Q: What surface of the ribosomal silencing factor RsfS does this minibinder cover?

The target: MTDRLKVEEQEIVDISRECAQVLSEKKGLDIVIMDLRCVNSYLDYFLIATGNSRIHCRSMARDAEKFIHSKGLRQRNKPDYESGWIILDFNELIVHIFTHELREYYQLERLWGDATEITY

The starting binder: GLSEKEKKRLEKAKKLLAESEKLVKKMKSPKKRKDFQQFLILINAAIAAGDYASALTYAEMLYNGVMEILQ

Modelled complex:
Amino acid sequence: MTDRLKVEEQEIVDISRECAQVLSEKKGLDIVIMDLRCVNSYLDYFLIATGNSRIHCRSMARDAEKFIHSKGLRQRNKPDYESGWIILDFNELIVHIFTHELREYYQLERLWGDATEITY
Amino acid sequence: GLSEKEKKRLEKAKKLLAESEKLVKKMKSPKKRKDFQQFLILINAAIAAGDYASALTYAEMLYNGVMEILQ
């Protein structure tokens, strides 16, 4: 039997909204929360944000990590903090922090364009 | 050429993808196969960009999602 913590759907939504505010206060841009549960079998929620530079993206990622860890979600990956695409995998919530250039290159919103956006 | 670190990341990503695909075939679900293929679009884009750390992260994420469905 798996000994994983269960996290209610509404709790993940609330954490995502609060994290979006953390990123906004850190001057993150183009912050979007996507509900992917209706459009992909393997994904639940994305939080996507843009930073002005790789250094800004790293700072945003560290603040997001600190916040989400304080909410009790376990991080499953070791991010590449020097990347222009930093991915923070908290299982039900995946945080994507891009430079502007890589945000435009990958266009995650387009790939899952039928996903519902969550207001924050 | 790829560095030794990059080669290891790419090979691990490919191994996870191959294992995930075998498991998804056992699910007998066209939707889960379609969703798997859609996820591959992102992973292949990361590989094409030389972003092997992101490719591996997504391959691990996909594998974990497949395993959770099978649990």
């Amino acid at each position: 039997m798996t000994d994983r913590l269960k996290v209610e759907e509404q709790e993940i939504v609330d954490i995502s909204r609060e994290c979006a505010q953390v990123l906004s206060e850190k001057k993150g841009l183009d912050i979007v929360i996507m509900d992917l549960r209706c459009v992909n079998s393997y994904l639940d929620y994305f939080l996507i944000a843009t930073g002005n530079s790789r250094i800004h993206c790293r700072s945003m990622a560290r603040d997001a990590e600190k916040f989400i860890h304080s909410k009790g979600l376990r991080q499953r990956n070791k991010p590449d903090y020097e990347s222009g695409w930093i991915i923070l995998d908290f299982n039900e919530l995946i945080v994507h922090i891009f430079t502007h250039e890589l945000r435009e290159y990958y266009q995650l919103e387009r790939l899952w364009g039928d996903a519902t956006e969550i207001t924050y | 050429g790829l560095s030794e670190k990059e080669k290891k990341r790419l090979e691990k990503a490919k191994k996870l993808l191959a294992e995930s695909e075998k498991l998804v075939k056992k699910m007998k679900s066209p939707k889960k196969r379609k969703d798997f293929q859609q996820f591959l679009i992102l992973i292949n884009a990361a590989i094409a960009a030389g972003d092997y750390a992101s490719a591996l992260t997504y391959a691990e994420m996909l594998y974990n999602g497949v395993m959770e469905i099978l649990q």

A: It covers a largely hydrophobic face of the target, formed by strands carrying Trp85, Ile87 and His96, a helical stretch around Tyr106, and a loop running from Val39 to Leu43. The binder lays its second and third helices across it. All structures and binding changes here are a computational model's predictions, not experimental observations.

Q: What does D35L do, in the binder's second helix?

A: It is predicted to destabilize the complex severely. Binder Asp35 nestles against target Asn40, Ser41 and Tyr42, hydrogen bonding to both the side chain and backbone of Ser41. Leucine cannot make such side-chain bonds, which may be why the variant has no reliable placement.

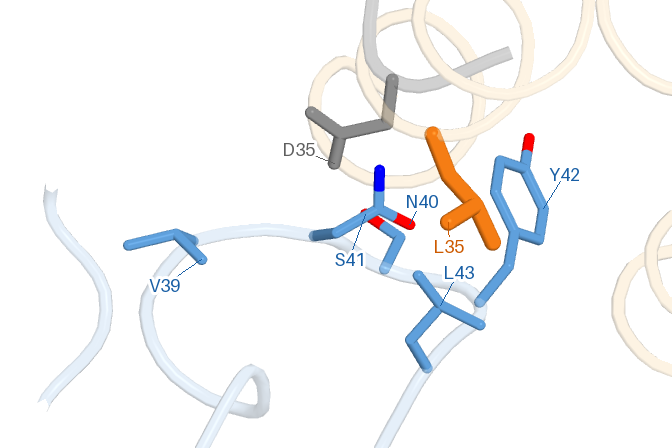
D35L, laid onto the earlier pose near target Asn40, Ser41 and Tyr42, with the old side chain gray, the new one orange and target residues blue. In every panel, a dashed line is a polar contact in that particular model; the text follows the consensus of the predictions, so the two can differ.

Q: How about Q38W/M61K?

A: Computed binding goes far down. Binder Gln38 normally hydrogen bonds to target Asn40, Trp112 and the Leu111 backbone, while binder Met61 rests on target Asp89 and Ile94. With a bulky ring replacing the amide and a charge replacing methionine, no trustworthy pose emerges. Either edit could be responsible.

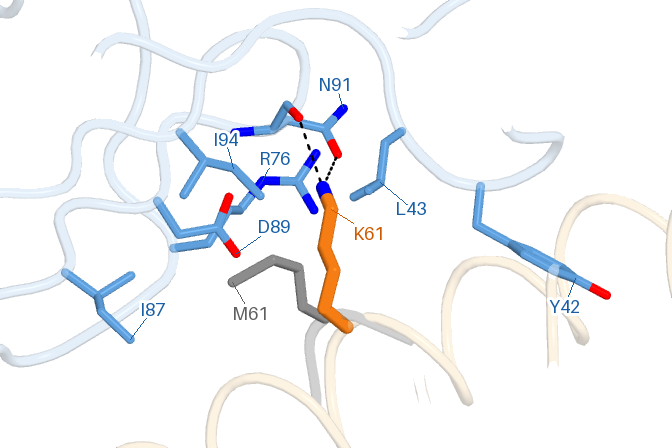
M61K among target Arg76, Ile87, Asp89 and Ile94.

Q: And A46L?

A: The predicted effect is strongly negative. Binder Ala46 sits against target Tyr106, and with leucine the model cannot settle on an arrangement. The space probably fits a methyl group and little more.

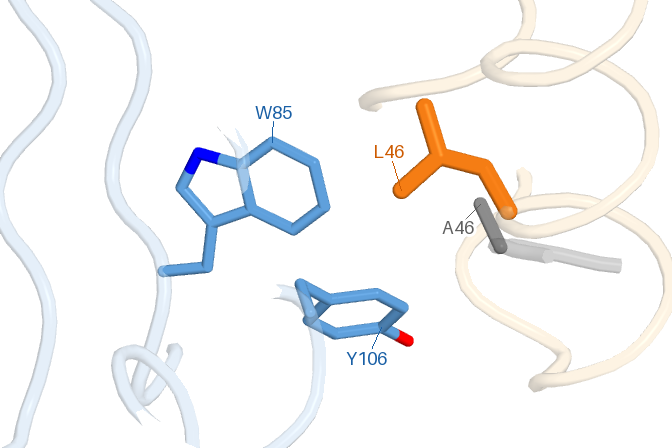
A46L beside target Trp85 and Tyr106.

Q: What comes of K32E/L62F?

A: This variant is predicted to bind worse. Binder residue 32 keeps its backbone hydrogen bond to target Tyr42, and Phe62 touches that tyrosine as Leu62 does, but binder Phe36 loses touch with it. The larger ring may disturb the packing, or the charge reversal may matter; the two are not separated.

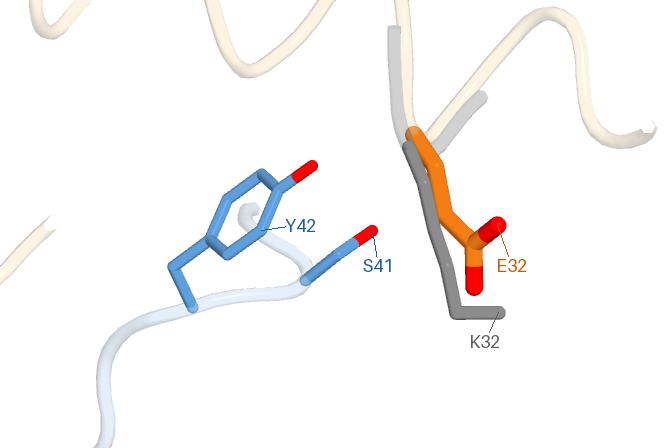
K32E near target Ser41 and Tyr42.

Q: What about V24A, in the first helix?

A: Computed binding goes down. Binder Val24 only grazes target Tyr42, and alanine makes no lasting contact. Elsewhere, binder Ile41 leaves target Leu111 while binder Ala53 meets target Asp80. Valine may help support the binding helices, though the contacts do not establish that.

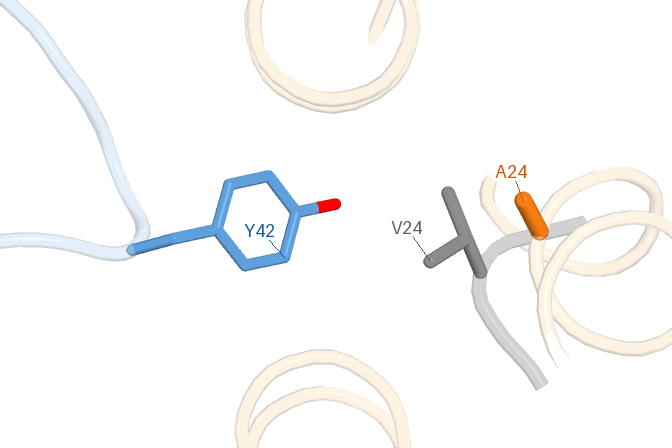
V24A near target Tyr42.

Q: How does A49H fare?

A: It is predicted to stabilize the complex greatly, and becomes the running best. Binder His49 lies against target Tyr105 as alanine did, but its ring plausibly offers the tyrosine more surface. Binder Asp51, Ala53 and Tyr58 gain contacts with target Tyr106, Asp80 and Phe46, respectively, while binder Ile41 and Ala45 loosen from target Leu111 and Tyr106. A small resettling of the interface may therefore contribute.

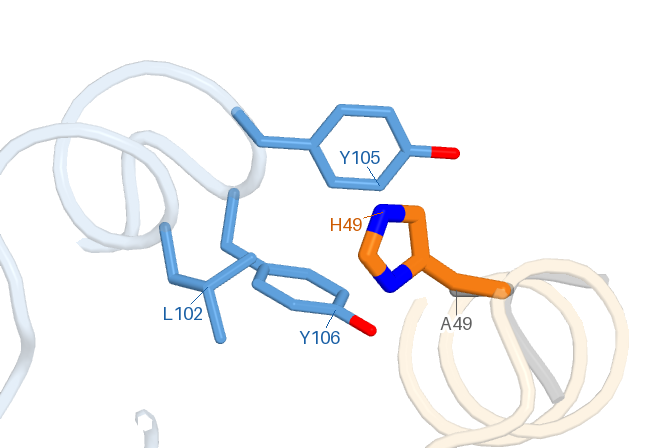
A49H with target Leu102, Tyr105 and Tyr106.

Q: With His49 in place, what does S54W do?

A: The variant is predicted to bind far worse. Binder Ser54, in the third helix, lies on target Trp85 and hydrogen bonds to its backbone. Tryptophan is probably too large for so close an approach to the strand, and leaves the binder without a dependable pose.

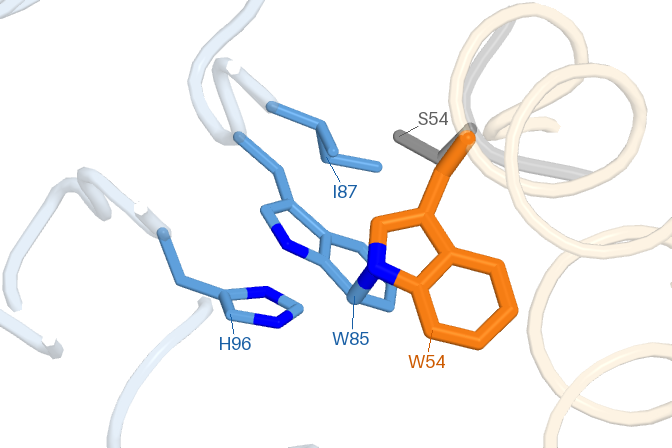
S54W near target Trp85, Ile87 and His96.

Q: And L42G?

A: Computed binding drops sharply. Binder Leu42 fills a hydrophobic hollow lined by target Trp85, Tyr106, Leu108 and Trp112. Glycine holds none of those contacts, and binder Gln38 also loses its hydrogen bond to target Trp112. The likely cost is an empty hollow, perhaps compounded by glycine's tendency to weaken helices.

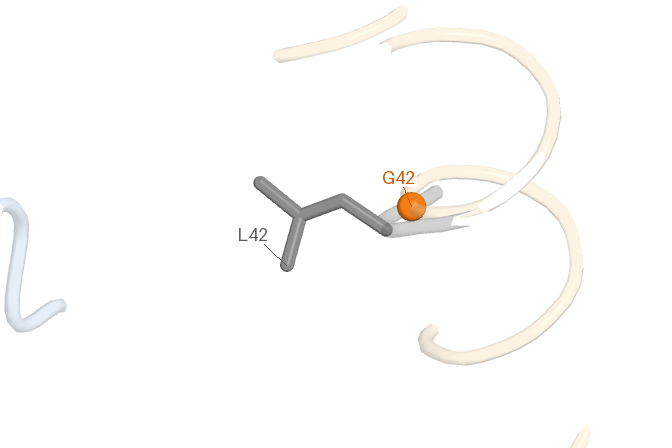
L42G, with the old binder laid onto the new pose.

Q: What happens with H49A/I69A?

A: The predicted effect is negative and large. Binder residue 49 gives up target Tyr105 and merely brushes Asp80, while binder residue 69 comes away from target Tyr42. Undoing the earlier histidine edit could explain much of this, so the worth of Ile69 itself stays uncertain.

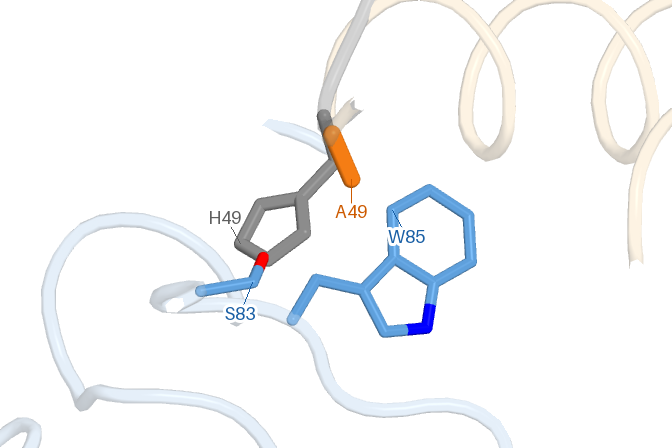
H49A near target Ser83 and Trp85, with the old binder laid onto the new pose.

Q: What about A45V?

A: It is predicted to destabilize the complex substantially. Binder Ala45 just skims target Tyr105 and Tyr106, whereas valine presses on both. However, binder Tyr58 loses target Phe46, and binder Lys31 loses a hydrogen bond to the backbone of target Val39. Extra bulk may wedge the surfaces apart, so a closer local contact need not mean a better fit.

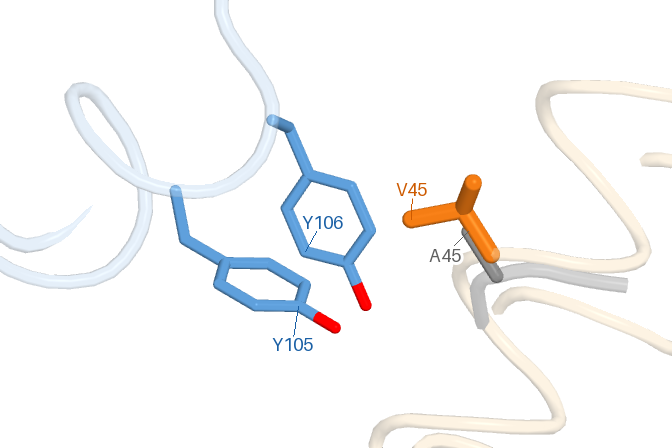
A45V beside target Tyr105 and Tyr106.

Q: How does Y58M compare?

A: Computed binding goes up, making this the running best. Binder Tyr58 touches target Phe46, Trp85, Ile87 and His96, with a hydrogen bond to the histidine. Methionine keeps only Trp85 and Ile87, and binder Ala46 gains contact with target Tyr106. A flexible, nonpolar chain may sit comfortably on these strands, but the contacts alone do not explain the gain.

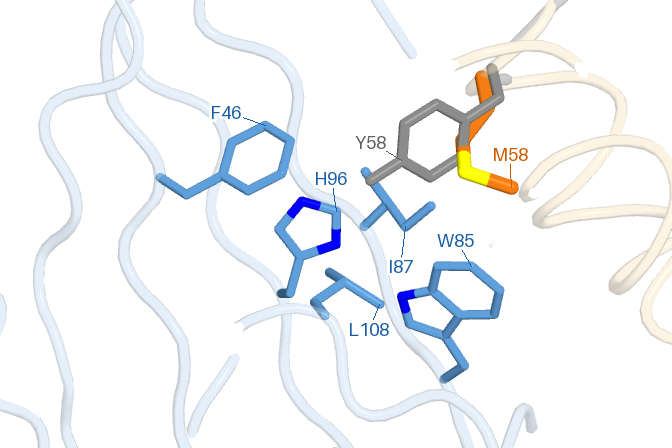
Y58M among target Phe46, Trp85, Ile87 and His96.

Q: Building on His49 and Met58, what does M61L do?

A: Predicted binding is about the same, so the running best stays. Leucine at binder position 61 rests on target Asp89 and Ile94 just as methionine does, suggesting that either nonpolar chain serves. Binder Met58 picks up target His96, while binder Gln38 loses its hydrogen bond to target Asn40.

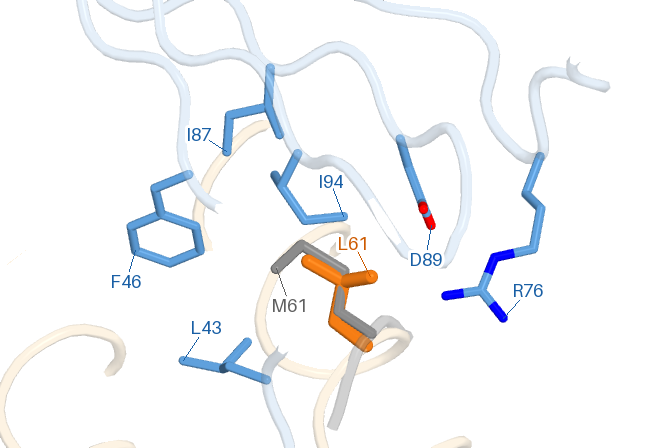
M61L near target Ile87, Asp89 and Ile94.

Q: And M58W/M61I?

A: The predicted effect is neutral, and the pair is not kept. Binder Trp58 leaves target Ile87 but spreads across Leu43, Phe46, Trp85, His96 and Trp112, while binder Ile61 retains target Asp89 and Ile94. Binder Phe36 and Asp51 lose their packing on target Tyr42 and Tyr106, so gains and losses may cancel. There does appear to be room for a large ring at 58.

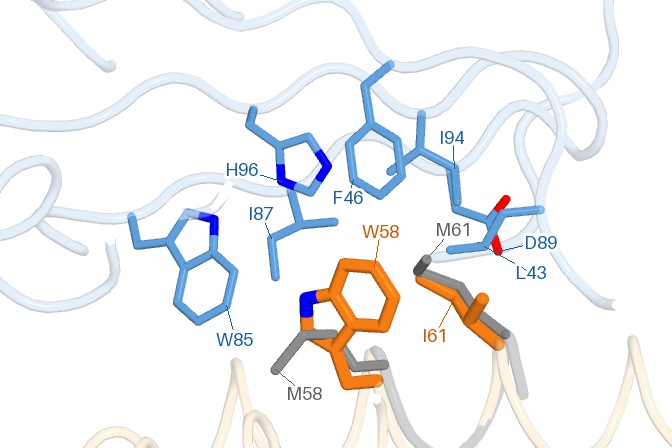
M58W/M61I with target Phe46, Trp85, Asp89, Ile94 and His96.

Q: What does A45E do?

A: This variant is predicted to bind much worse. Binder Ala45 lightly touches target Tyr106; glutamate finds no stable partner, and the binder adopts a different pose. Together with the valine result, this suggests that the position has little room for a larger side chain, charged or not.

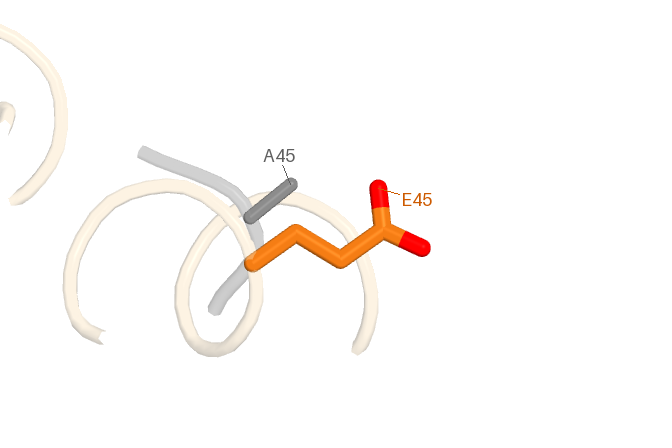
A45E, with the old binder laid onto the new pose.

Q: How about S54G?

A: Computed binding hardly moves, and serine stays. Glycine at binder position 54 gives up the hydrogen bond to the target Trp85 backbone and only brushes Trp85 and Ile87, while binder Ala45 draws closer to target Tyr105 and Tyr106. Given the tryptophan result, small size seems to matter more here than the hydrogen bond.

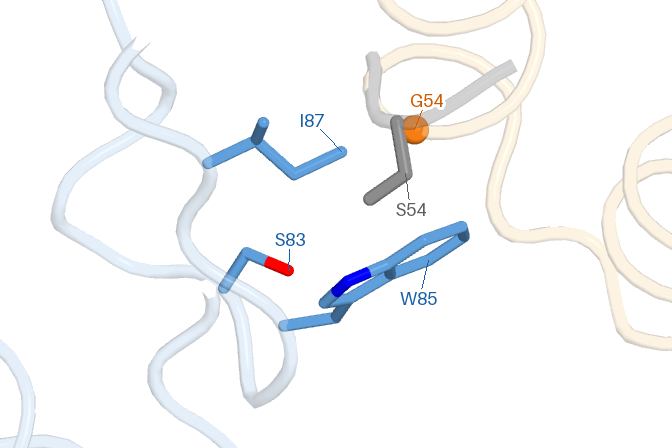
S54G near target Ser83, Trp85 and Ile87.

Q: What comes of M61I/E68W?

A: The pair is predicted to stabilize the complex, and is carried into the running best. Binder Ile61 keeps the contacts with target Asp89 and Ile94. Binder Glu68 had a salt bridge to target Arg76, whereas tryptophan has no steady partner on the target. Farther away, binder Lys31 regains its hydrogen bond to the target Val39 backbone, and binder Phe39 reaches target Trp112. The contacts at the edited positions offer no clear explanation, and neither edit can be credited alone.

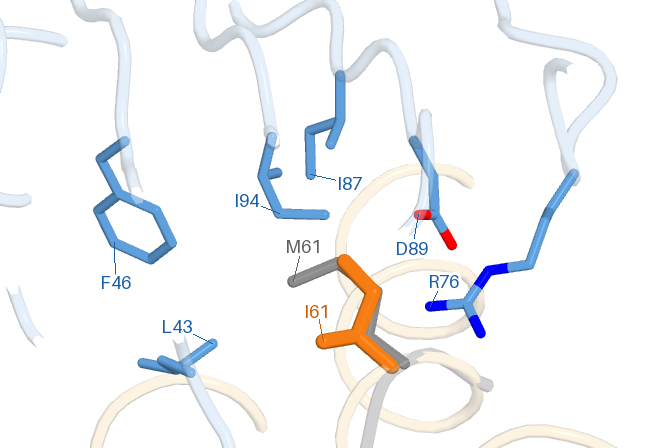
M61I near target Arg76, Ile87, Asp89 and Ile94.

Q: And R9Y, in the first helix?

A: Predicted binding is essentially unchanged, so arginine remains. Binder Arg9 forms a salt bridge with target Asp80, which tyrosine does not replace, while binder Trp68 now touches target Arg4. The salt bridge may add little because exposed charges are already well satisfied by water.

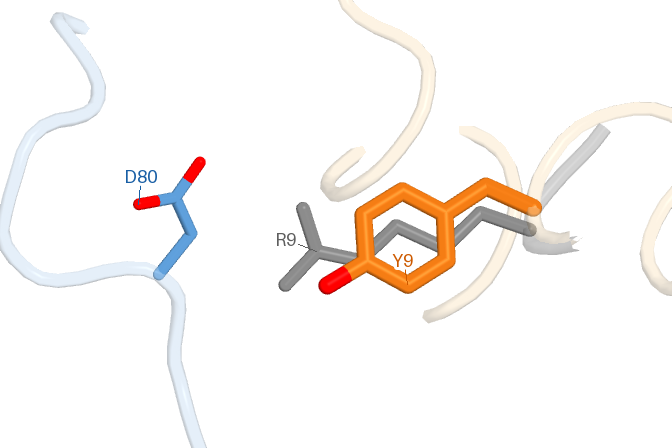
R9Y near target Asp80.

Q: Which design is best overall?

A: The one carrying A49H/Y58M/M61I/E68W. It is predicted to bind far better than the starting design, with a confidently modelled interface.

Its sequence: GLSEKEKKRLEKAKKLLAESEKLVKKMKSPKKRKDFQQFLILINAAIAHGDYASALTMAEILYNGVMWILQ

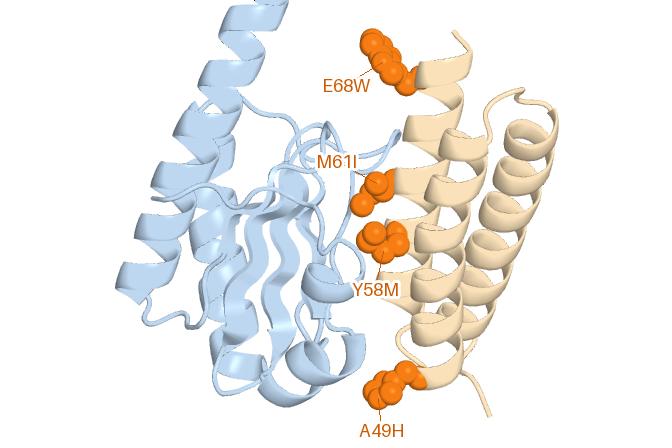
The whole final complex, with the target pale blue, the binder pale orange and side chains that differ from the start as orange spheres.

Q: So what does this target want from a binder?

A: The predictions favor a hydrophobic center with polar anchors beside it. Binder Leu42 fills the hollow between target Trp85, Tyr106, Leu108 and Trp112, and binder Asp35 hydrogen bonds to the loop at target Ser41. Binder Gln38 adds hydrogen bonds nearby, and binder Phe39, Leu62, Val66 and Ile69 surround target Tyr42, though none of these is tested alone.

Histidine at binder position 49, against target Tyr105, gives the largest predicted gain. Over the target's strands, methionine is favored over tyrosine at binder position 58, and methionine, leucine or isoleucine all appear acceptable at 61. The salt bridges from binder positions 9 and 68 look dispensable.

The predictions argue against removing the side chain at binder position 42, trading Asp35 for a nonpolar residue, or trimming Val24. They also argue against bulk where the binder's helices come closest to the target's aromatic rings: alanine is favored at 45 and 46, and serine or glycine at 54.